Tuning a nanobody against translation initiation factor IF-1

The starting design is a 118-residue nanobody that lies against the strands and loops of its target, translation initiation factor IF-1, using both its framework and its binding loops, the CDRs.

Target sequence: MAKKDGAIEVEGRVVEPLPNAMFRIELENGHKVLAHISGKMRQHYIRILPEDRVVVELSPYDLSRGRIVYRYK

Starting nanobody: QVQLQESGGGLVQPGGSLRLSCIASGRTSSLYLMGWFRQVPGKERTFVSGIMWSDGATYYVNSVKGRFTISRDRAKNTVYLQMNSLKPEDTAVYYCAAGLKGEEKTYWGQGTQVTVSS

Backbone model:
Amino acid sequence: MAKKDGAIEVEGRVVEPLPNAMFRIELENGHKVLAHISGKMRQHYIRILPEDRVVVELSPYDLSRGRIVYRYK
Amino acid sequence: QVQLQESGGGLVQPGGSLRLSCIASGRTSSLYLMGWFRQVPGKERTFVSGIMWSDGATYYVNSVKGRFTISRDRAKNTVYLQMNSLKPEDTAVYYCAAGLKGEEKTYWGQGTQVTVSS
């Protein structure tokens, strides 16, 4: 399990899939981010569909980018 | 859109303190998240601390926890970074950053230099 130094993790809703395995996510309170699925979730073949609830770890480089690290069932 | 203006940087001895400020102007009613990043020459700009605008939840990288405190004044559309127990490795240009509701964009200030040296 990869160690992440002080990352912002925020719940969001999947708006739509985008090209290159990216997704548009609307975070709680309305900010939008572009996110890819985490490598771990990819290894487990997790499918991400519109309206899924997810946790997004924001990028340490840019507040408008992130990765999906969890999908609620 | 918003404009961000940092202030408060400077030269300080190790163990000293500085307080950075960043004032947001423009479409500030849509502020969602503000924070601070820092950049050392030759390296990428990286996250230091952030605060959610509505509820005030705060975030810090481990290297600054216990030494830096982020806060905000919503009436003044201002975020602050109180930096205590400064170390030479904290030397960097510090950039204010903001995200707005409904947008997929990060807004950046021009940066303020912080130098910690003997």
């Amino acid at each position: 399990m990869a160690k992440k130094d002080g990352a912002i993790e925020v719940e969001g809703r999947v708006v739509e899939p985008l090209p290159n395995a990216m997704f548009r996510i609307e975070l709680e309170n309305g900010h939008k981010v572009l996110a890819h699925i985490s490598g771990k979730m990819r290894q487990h073949y997790i499918r991400i569909l519109p309206e899924d609830r997810v946790v997004v770890e924001l990028s340490p480089y840019d507040l408008s980018r992130g990765r999906i690290v969890y999908r609620y069932k | 859109q918003v404009q961000l203006q940092e202030s408060g940087g400077g030269l300080v001895q190790p163990g000293g303190s500085l307080r950075l400020s960043c004032i947001a102007s423009g479409r500030t009613s849509s502020l969602y998240l503000m924070g601070w990043f820092r950049q050392v020459p030759g390296k990428e700009r990286t996250f230091v601390s952030g605060i959610m605008w509505s509820d005030g939840a705060t975030y810090y990288v481990n290297s600054v926890k216990g030494r830096f405190t982020i806060s905000r004044d919503r009436a003044k559309n201002t975020v602050y970074l109180q930096m205590n127990s400064l170390k030479p490795e904290d030397t960097a240009v510090y950039y204010c950053a903001a995200g707005l509701k409904g947008e997929e964009k990060t807004y950046w200030g021009q940066g303020t230099q912080v130098t910690v040296s003997s």

Numbering is sequential along each chain, with no antibody scheme. The binder's framework residues F37, E44, T46 and F47 gather around target P60, Y61 and L63. CDR1 reaches target I8, L27 and H31, while CDR3 runs along target G30 to K32 and on to target D62 and S64.

Every structure and effect on binding here is a structure prediction model's presumably sensible guess, and none is measured. Each mutant makes replacements in the parent sequence, the best binder so far.

What happens with Y32N + E104W? Y32 in CDR1 rests against target L27, N29 and H31, and E104 in CDR3 forms a salt bridge with target R24.

Prediction: The modelled interface deteriorates. W104 lies across target R24 and K32 to L34 without the salt bridge, while N32 only hydrogen bonds to the backbone of target G30. Lost aromatic packing at position 32 may contribute, but the effects cannot be separated.

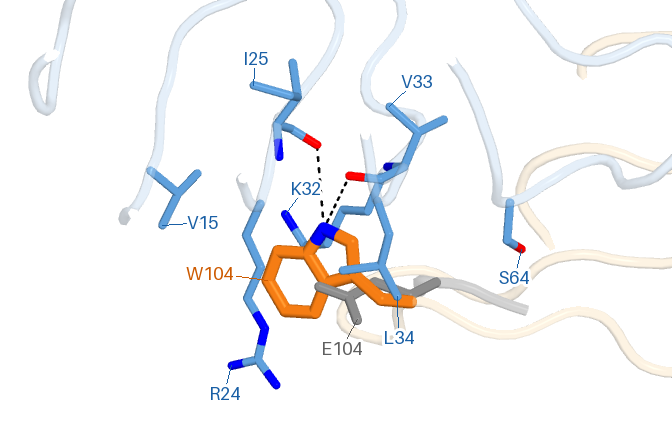
E104W near target R24, K32, V33 and L34, with the old side chain gray, the new one orange and target residues blue. Only one of the repeated predictions is pictured each time, with dashes for its possible hydrogen bonds; the text counts only contacts that most of the models share.

What about A97N, at a CDR3 alanine that grazes target L63?

Prediction: The modelled interface deteriorates sharply. N97 adds no real contact, and binder T106 loses hydrogen bonds to target D62 and the L63 backbone. A larger, polar side chain probably unsettles its neighbours.

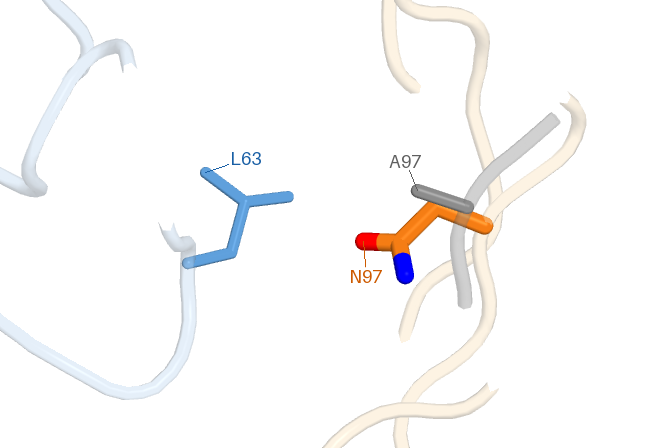
A97N beside target L63.

Does E103T matter? This CDR3 glutamate bonds to target H31 and K32 through its backbone.

Prediction: The modelled interface is essentially unchanged. Threonine keeps the same bonds, presumably because they need no glutamate side chain. The parent sequence stays, as it does after any tie.

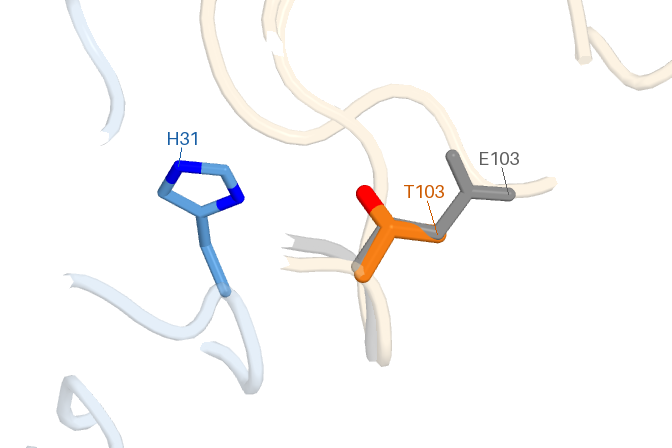
E103T beside target H31.

How does G99P + G102Q fare? In CDR3, G99 only brushes target H31 and L63, and G102 shares a backbone hydrogen bond with target G30.

Prediction: The modelled interface improves, and this mutant becomes the parent sequence. P99 settles against target H31 and L63, while Q102 keeps the backbone bond. Proline plausibly adds nonpolar contact and stiffens the loop, though either replacement could contribute.

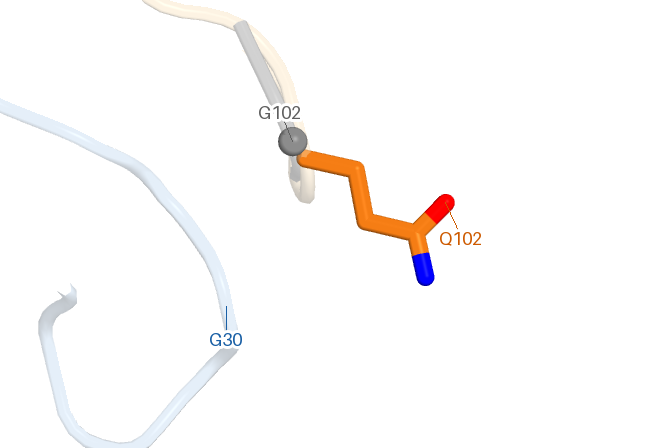
G102Q beside target G30.

What does D55S do, at a CDR2 position with no lasting target contact?

Prediction: The modelled interface holds steady. Serine does not engage the target either, which probably explains the indifference.

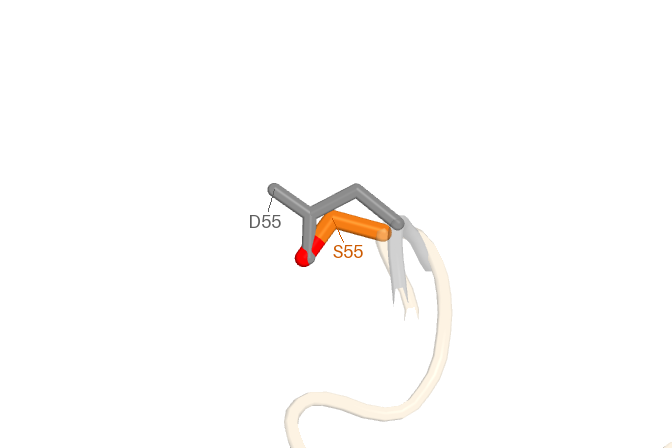
D55S, with no target residue near enough to draw.

What follows from K101R + E104K? K101 in CDR3 touches target N29, and E104 pairs with target R24 and leans on target K32.

Prediction: The modelled interface deteriorates badly. R101 still touches target N29, but K104 puts a positive charge beside target R24. Repulsion is the likely cause, although K101R is not tested alone.

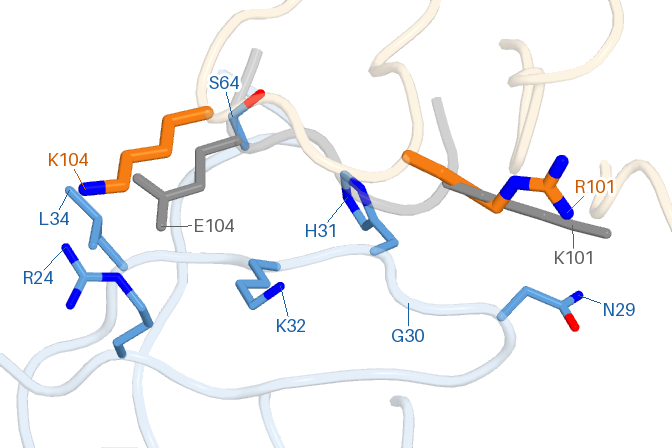
K101R + E104K among target R24, N29 and K32.

And Y59F + T106G? Y59 in CDR2 contacts target I8, while T106 in CDR3 hydrogen bonds to target D62 and S64.

Prediction: The modelled interface deteriorates severely. The binder cannot be placed reliably, so its new contacts are unknown. Both replacements remove a hydroxyl, and losing threonine's bonds is a plausible cost.

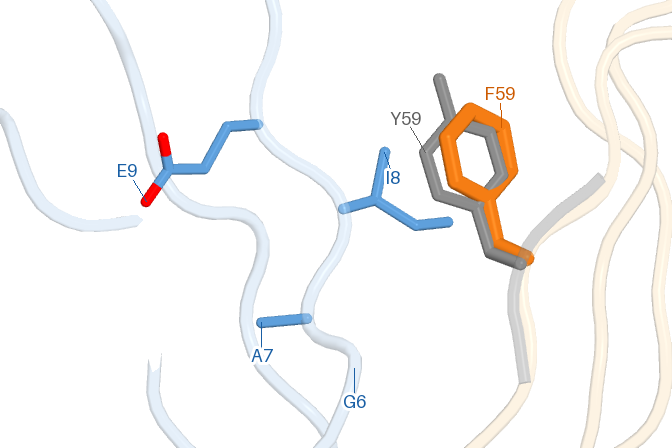
Y59F laid onto the parent's pose, near target A7, I8 and E9.

Does K101P + E104P shift things? It replaces the lysine touching target N29 and the glutamate paired with target R24.

Prediction: The modelled interface comes out about even. P101 meets target H31, and P104 contacts target K32, V33 and L34. This packing may offset the loss of the salt bridge and of backbone bonds from binder Q102 and E103.

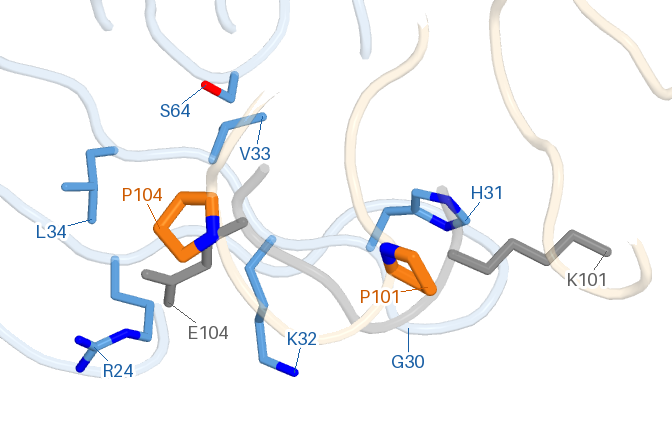
K101P + E104P near target R24, H31, K32 and L34.

What of E103F + E104L? E103 holds target H31 and K32 by its backbone, and E104 holds target R24 by charge.

Prediction: There is little net change in the modelled interface. F103 finds no stable partner, while L104 rests on target K32, V33 and L34. Nonpolar contact here can apparently stand in for the salt bridge.

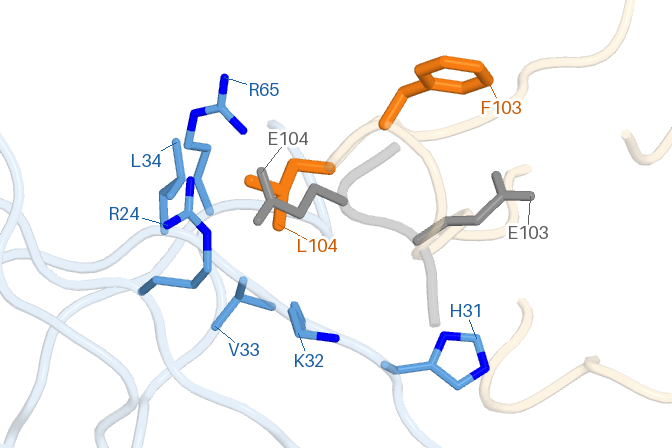
E103F + E104L near target R24, K32, V33 and L34.

How about E104F + T106L, replacing the partner of target R24 and the threonine bonded to target D62 and S64?

Prediction: The modelled interface deteriorates greatly. No dependable pose emerges, so contacts cannot divide the blame, though leucine lacks threonine's hydrogen-bonding hydroxyl.

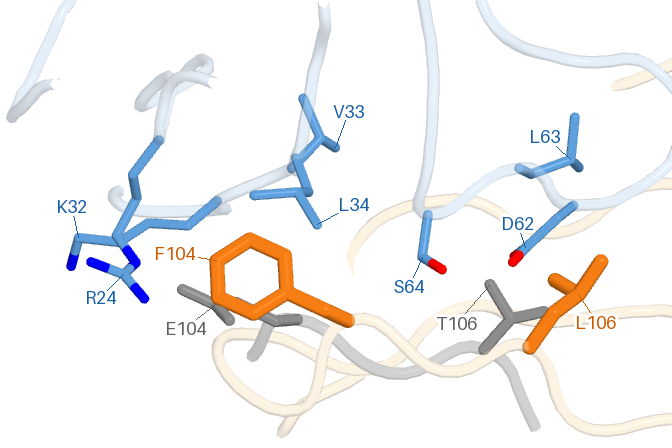
E104F + T106L with target R24, L34, D62 and S64.

What comes of M52W + E103Y? M52 in CDR2 skims target I8 and V10, and the E103 backbone bonds to target H31 and K32.

Prediction: The modelled interface deteriorates steeply, leaving the binder's placement uncertain. Since position 103 accepts threonine and, in a pair, phenylalanine, the bulky tryptophan is the likelier but unproven culprit.

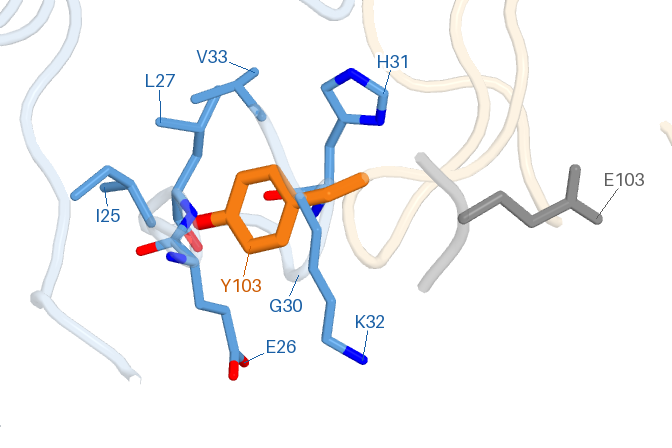
E103Y laid onto the parent's pose, near target G30, H31 and K32.

What does P99M bring, where proline sits against target H31 and L63?

Prediction: The modelled interface deteriorates sharply. Methionine reaches the same residues, but binder T106 loses bonds to target S64, and binder L33 leaves target I8. Proline's compact shape or backbone constraint seems to matter beyond contact alone.

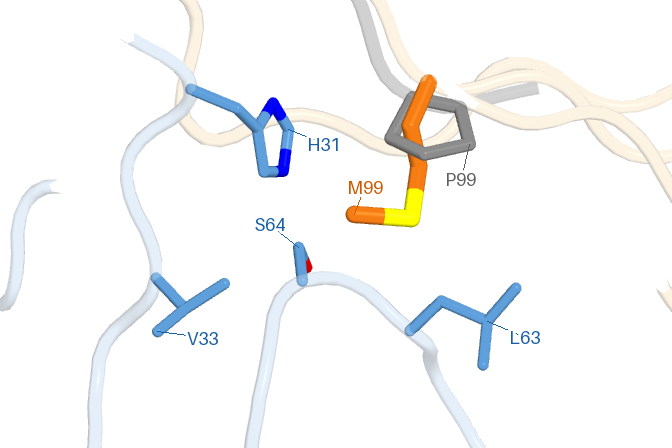
P99M near target H31, L63 and S64.

How does P99G + E104L turn out? P99 contacts target H31 and L63, and E104 contacts target R24 and K32.

Prediction: A large deterioration of the modelled interface follows. L104 lies on target K32 to L34, but G99 hardly reaches the target, and binder T106 loses bonds to target S64. Because E104L is tolerated alongside E103F, suspicion falls on the missing proline.

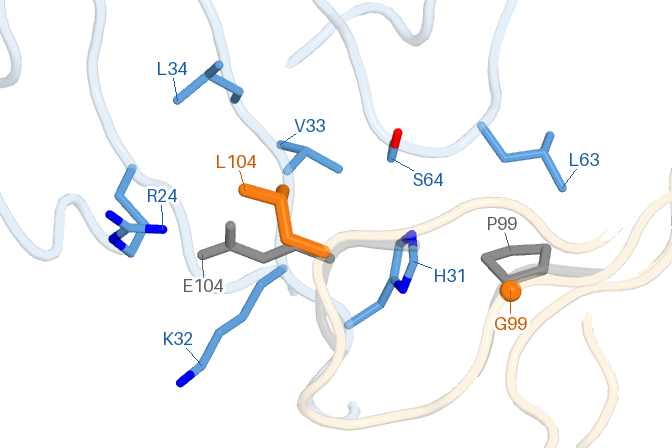
P99G + E104L near target H31, K32, L34 and L63.

What happens with Y32E + Y59W? Y32 lies against target L27, N29 and H31, and Y59 against target I8.

Prediction: The modelled interface deteriorates heavily. E32 loses touch with the target, W59 contacts target V10 instead, and CDR3 backbone bonds to target H31 disappear. Glutamate probably substitutes poorly for an aromatic ring, though tryptophan's bulk may also count.

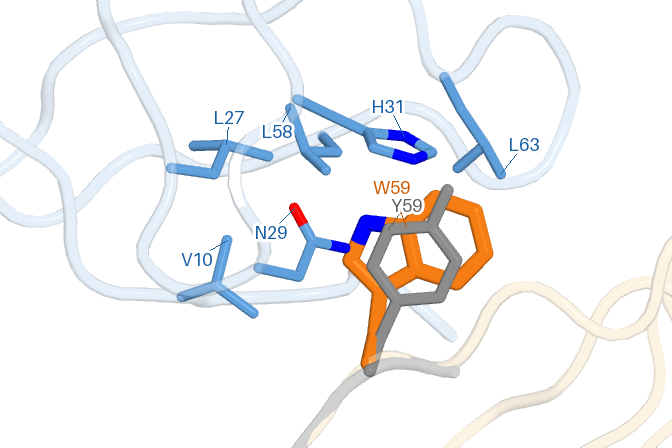
Y59W near target V10, L27 and L58, with the old binder laid onto the new pose.

What does T106L do alone, at the threonine bonded to target D62 and S64?

Prediction: The modelled interface deteriorates severely, with no trustworthy pose. This replacement could thus account for the result of E104F + T106L. Together with the glycine mutant, it suggests that this polar target loop favors a small hydroxyl-bearing partner.

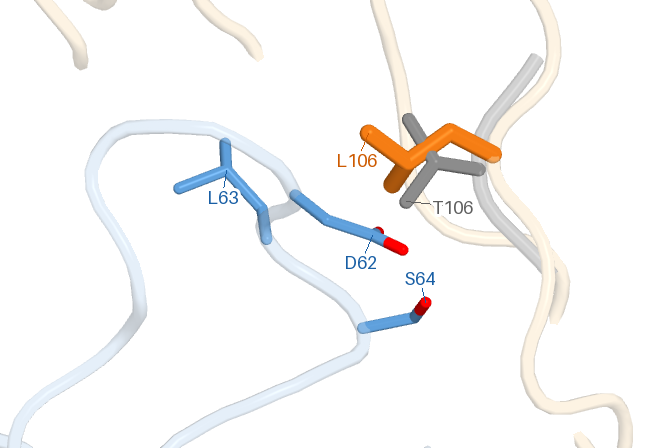
T106L beside target D62, L63 and S64.

And L33G, at the CDR1 leucine touching target I8 and L63?

Prediction: The modelled interface deteriorates greatly. G33 makes no lasting contact and the binder sits differently, suggesting that leucine anchors it on this hydrophobic patch.

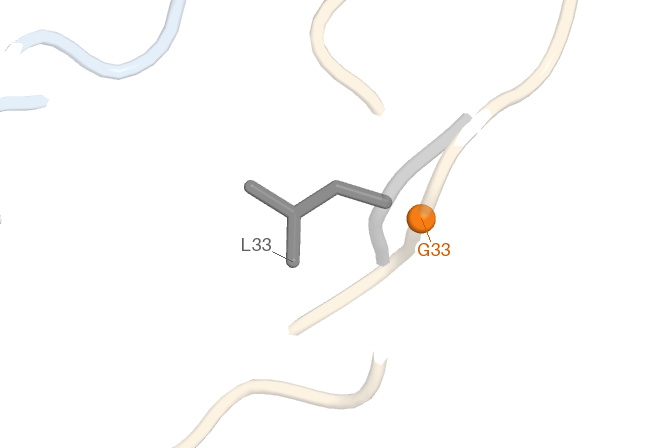
L33G, with the old binder laid onto the new pose and no target residue near enough to draw.

Does L100S make a difference? This CDR3 leucine bonds to target H31 through its backbone.

Prediction: The modelled interface improves, making this mutant the parent sequence. S100 only grazes the target, but binder K101 now bonds to the backbone of target N29 and rests against target G30 and H31. Some other CDR3 contacts with that stretch are lost. Serine may let the loop settle differently, though the contacts do not clearly explain the gain.

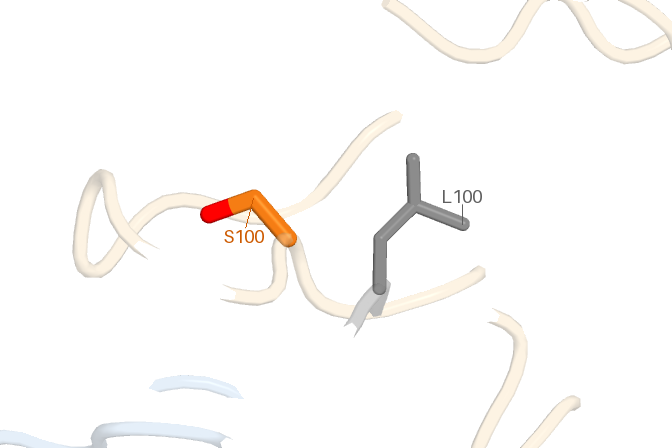
L100S, with no target residue near enough to draw.

What about L33I + P99G? L33 touches target I8 and L63, and P99 now leans on target L63.

Prediction: The modelled interface deteriorates badly. I33 keeps target L63 but misses target I8, G99 makes only glancing contact, and binder K101 loses bonds to the backbones of target N29 and K32. Altered branching and a looser loop could both contribute.

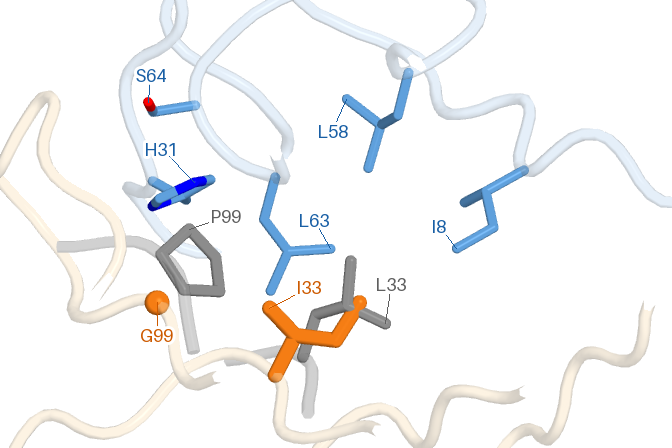
L33I + P99G near target I8, H31 and L63.

How does Y32K + K105Q fare? Y32 rests on target L27, E28 and H31, and the backbone of K105 in CDR3 bonds to target S64.

Prediction: The modelled interface deteriorates steeply. The pose changes, with K32 disengaged and Q105 just brushing target Y61. This fits a need for tyrosine at position 32, although that residue is never replaced alone.

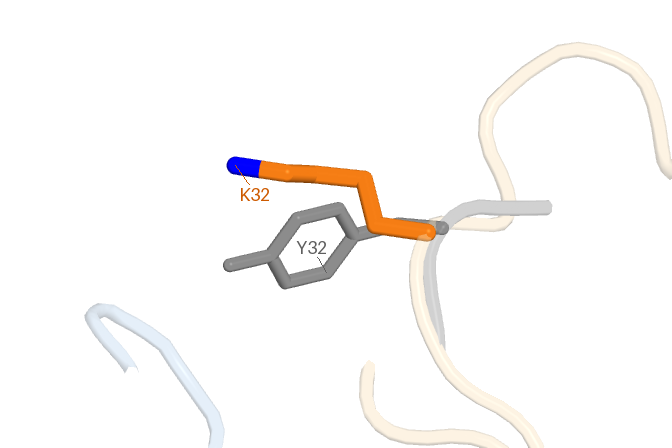
Y32K, with the old binder laid onto the new pose and no target residue near enough to draw.

The best design is the starting nanobody with G99P + L100S + G102Q. Its modelled interface improves on the original and is predicted with confidence.

Final sequence: QVQLQESGGGLVQPGGSLRLSCIASGRTSSLYLMGWFRQVPGKERTFVSGIMWSDGATYYVNSVKGRFTISRDRAKNTVYLQMNSLKPEDTAVYYCAAPSKQEEKTYWGQGTQVTVSS

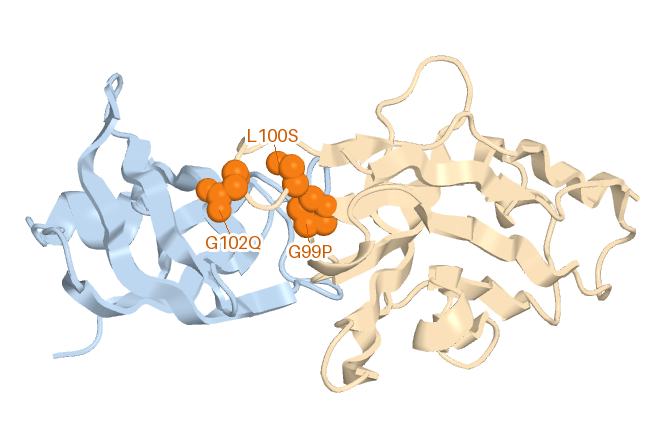
The final complex, with the target pale blue, the binder pale orange and side chains that differ from the start as orange spheres.

The predictions favor a binder that covers target I8, Y61 and L63 with nonpolar groups, supplied here by L33, the framework aromatics F37 and F47, and P99. They also favor threonine at binder position 106, facing target D62 and S64, and, less certainly, tyrosine at 32, against target L27 and H31. Serine does better than leucine at 100.

Binder positions 55 and 103 look more forgiving, and 104 can offer either a glutamate to target R24 or, in the tolerated pairs, proline or leucine to target K32 through L34. The predictions argue against losing P99, stripping the side chain from L33, or putting asparagine at 97 or leucine at 106. On the evidence of paired replacements, they also disfavor charge at 32, tryptophan at 52 and a positive charge facing target R24.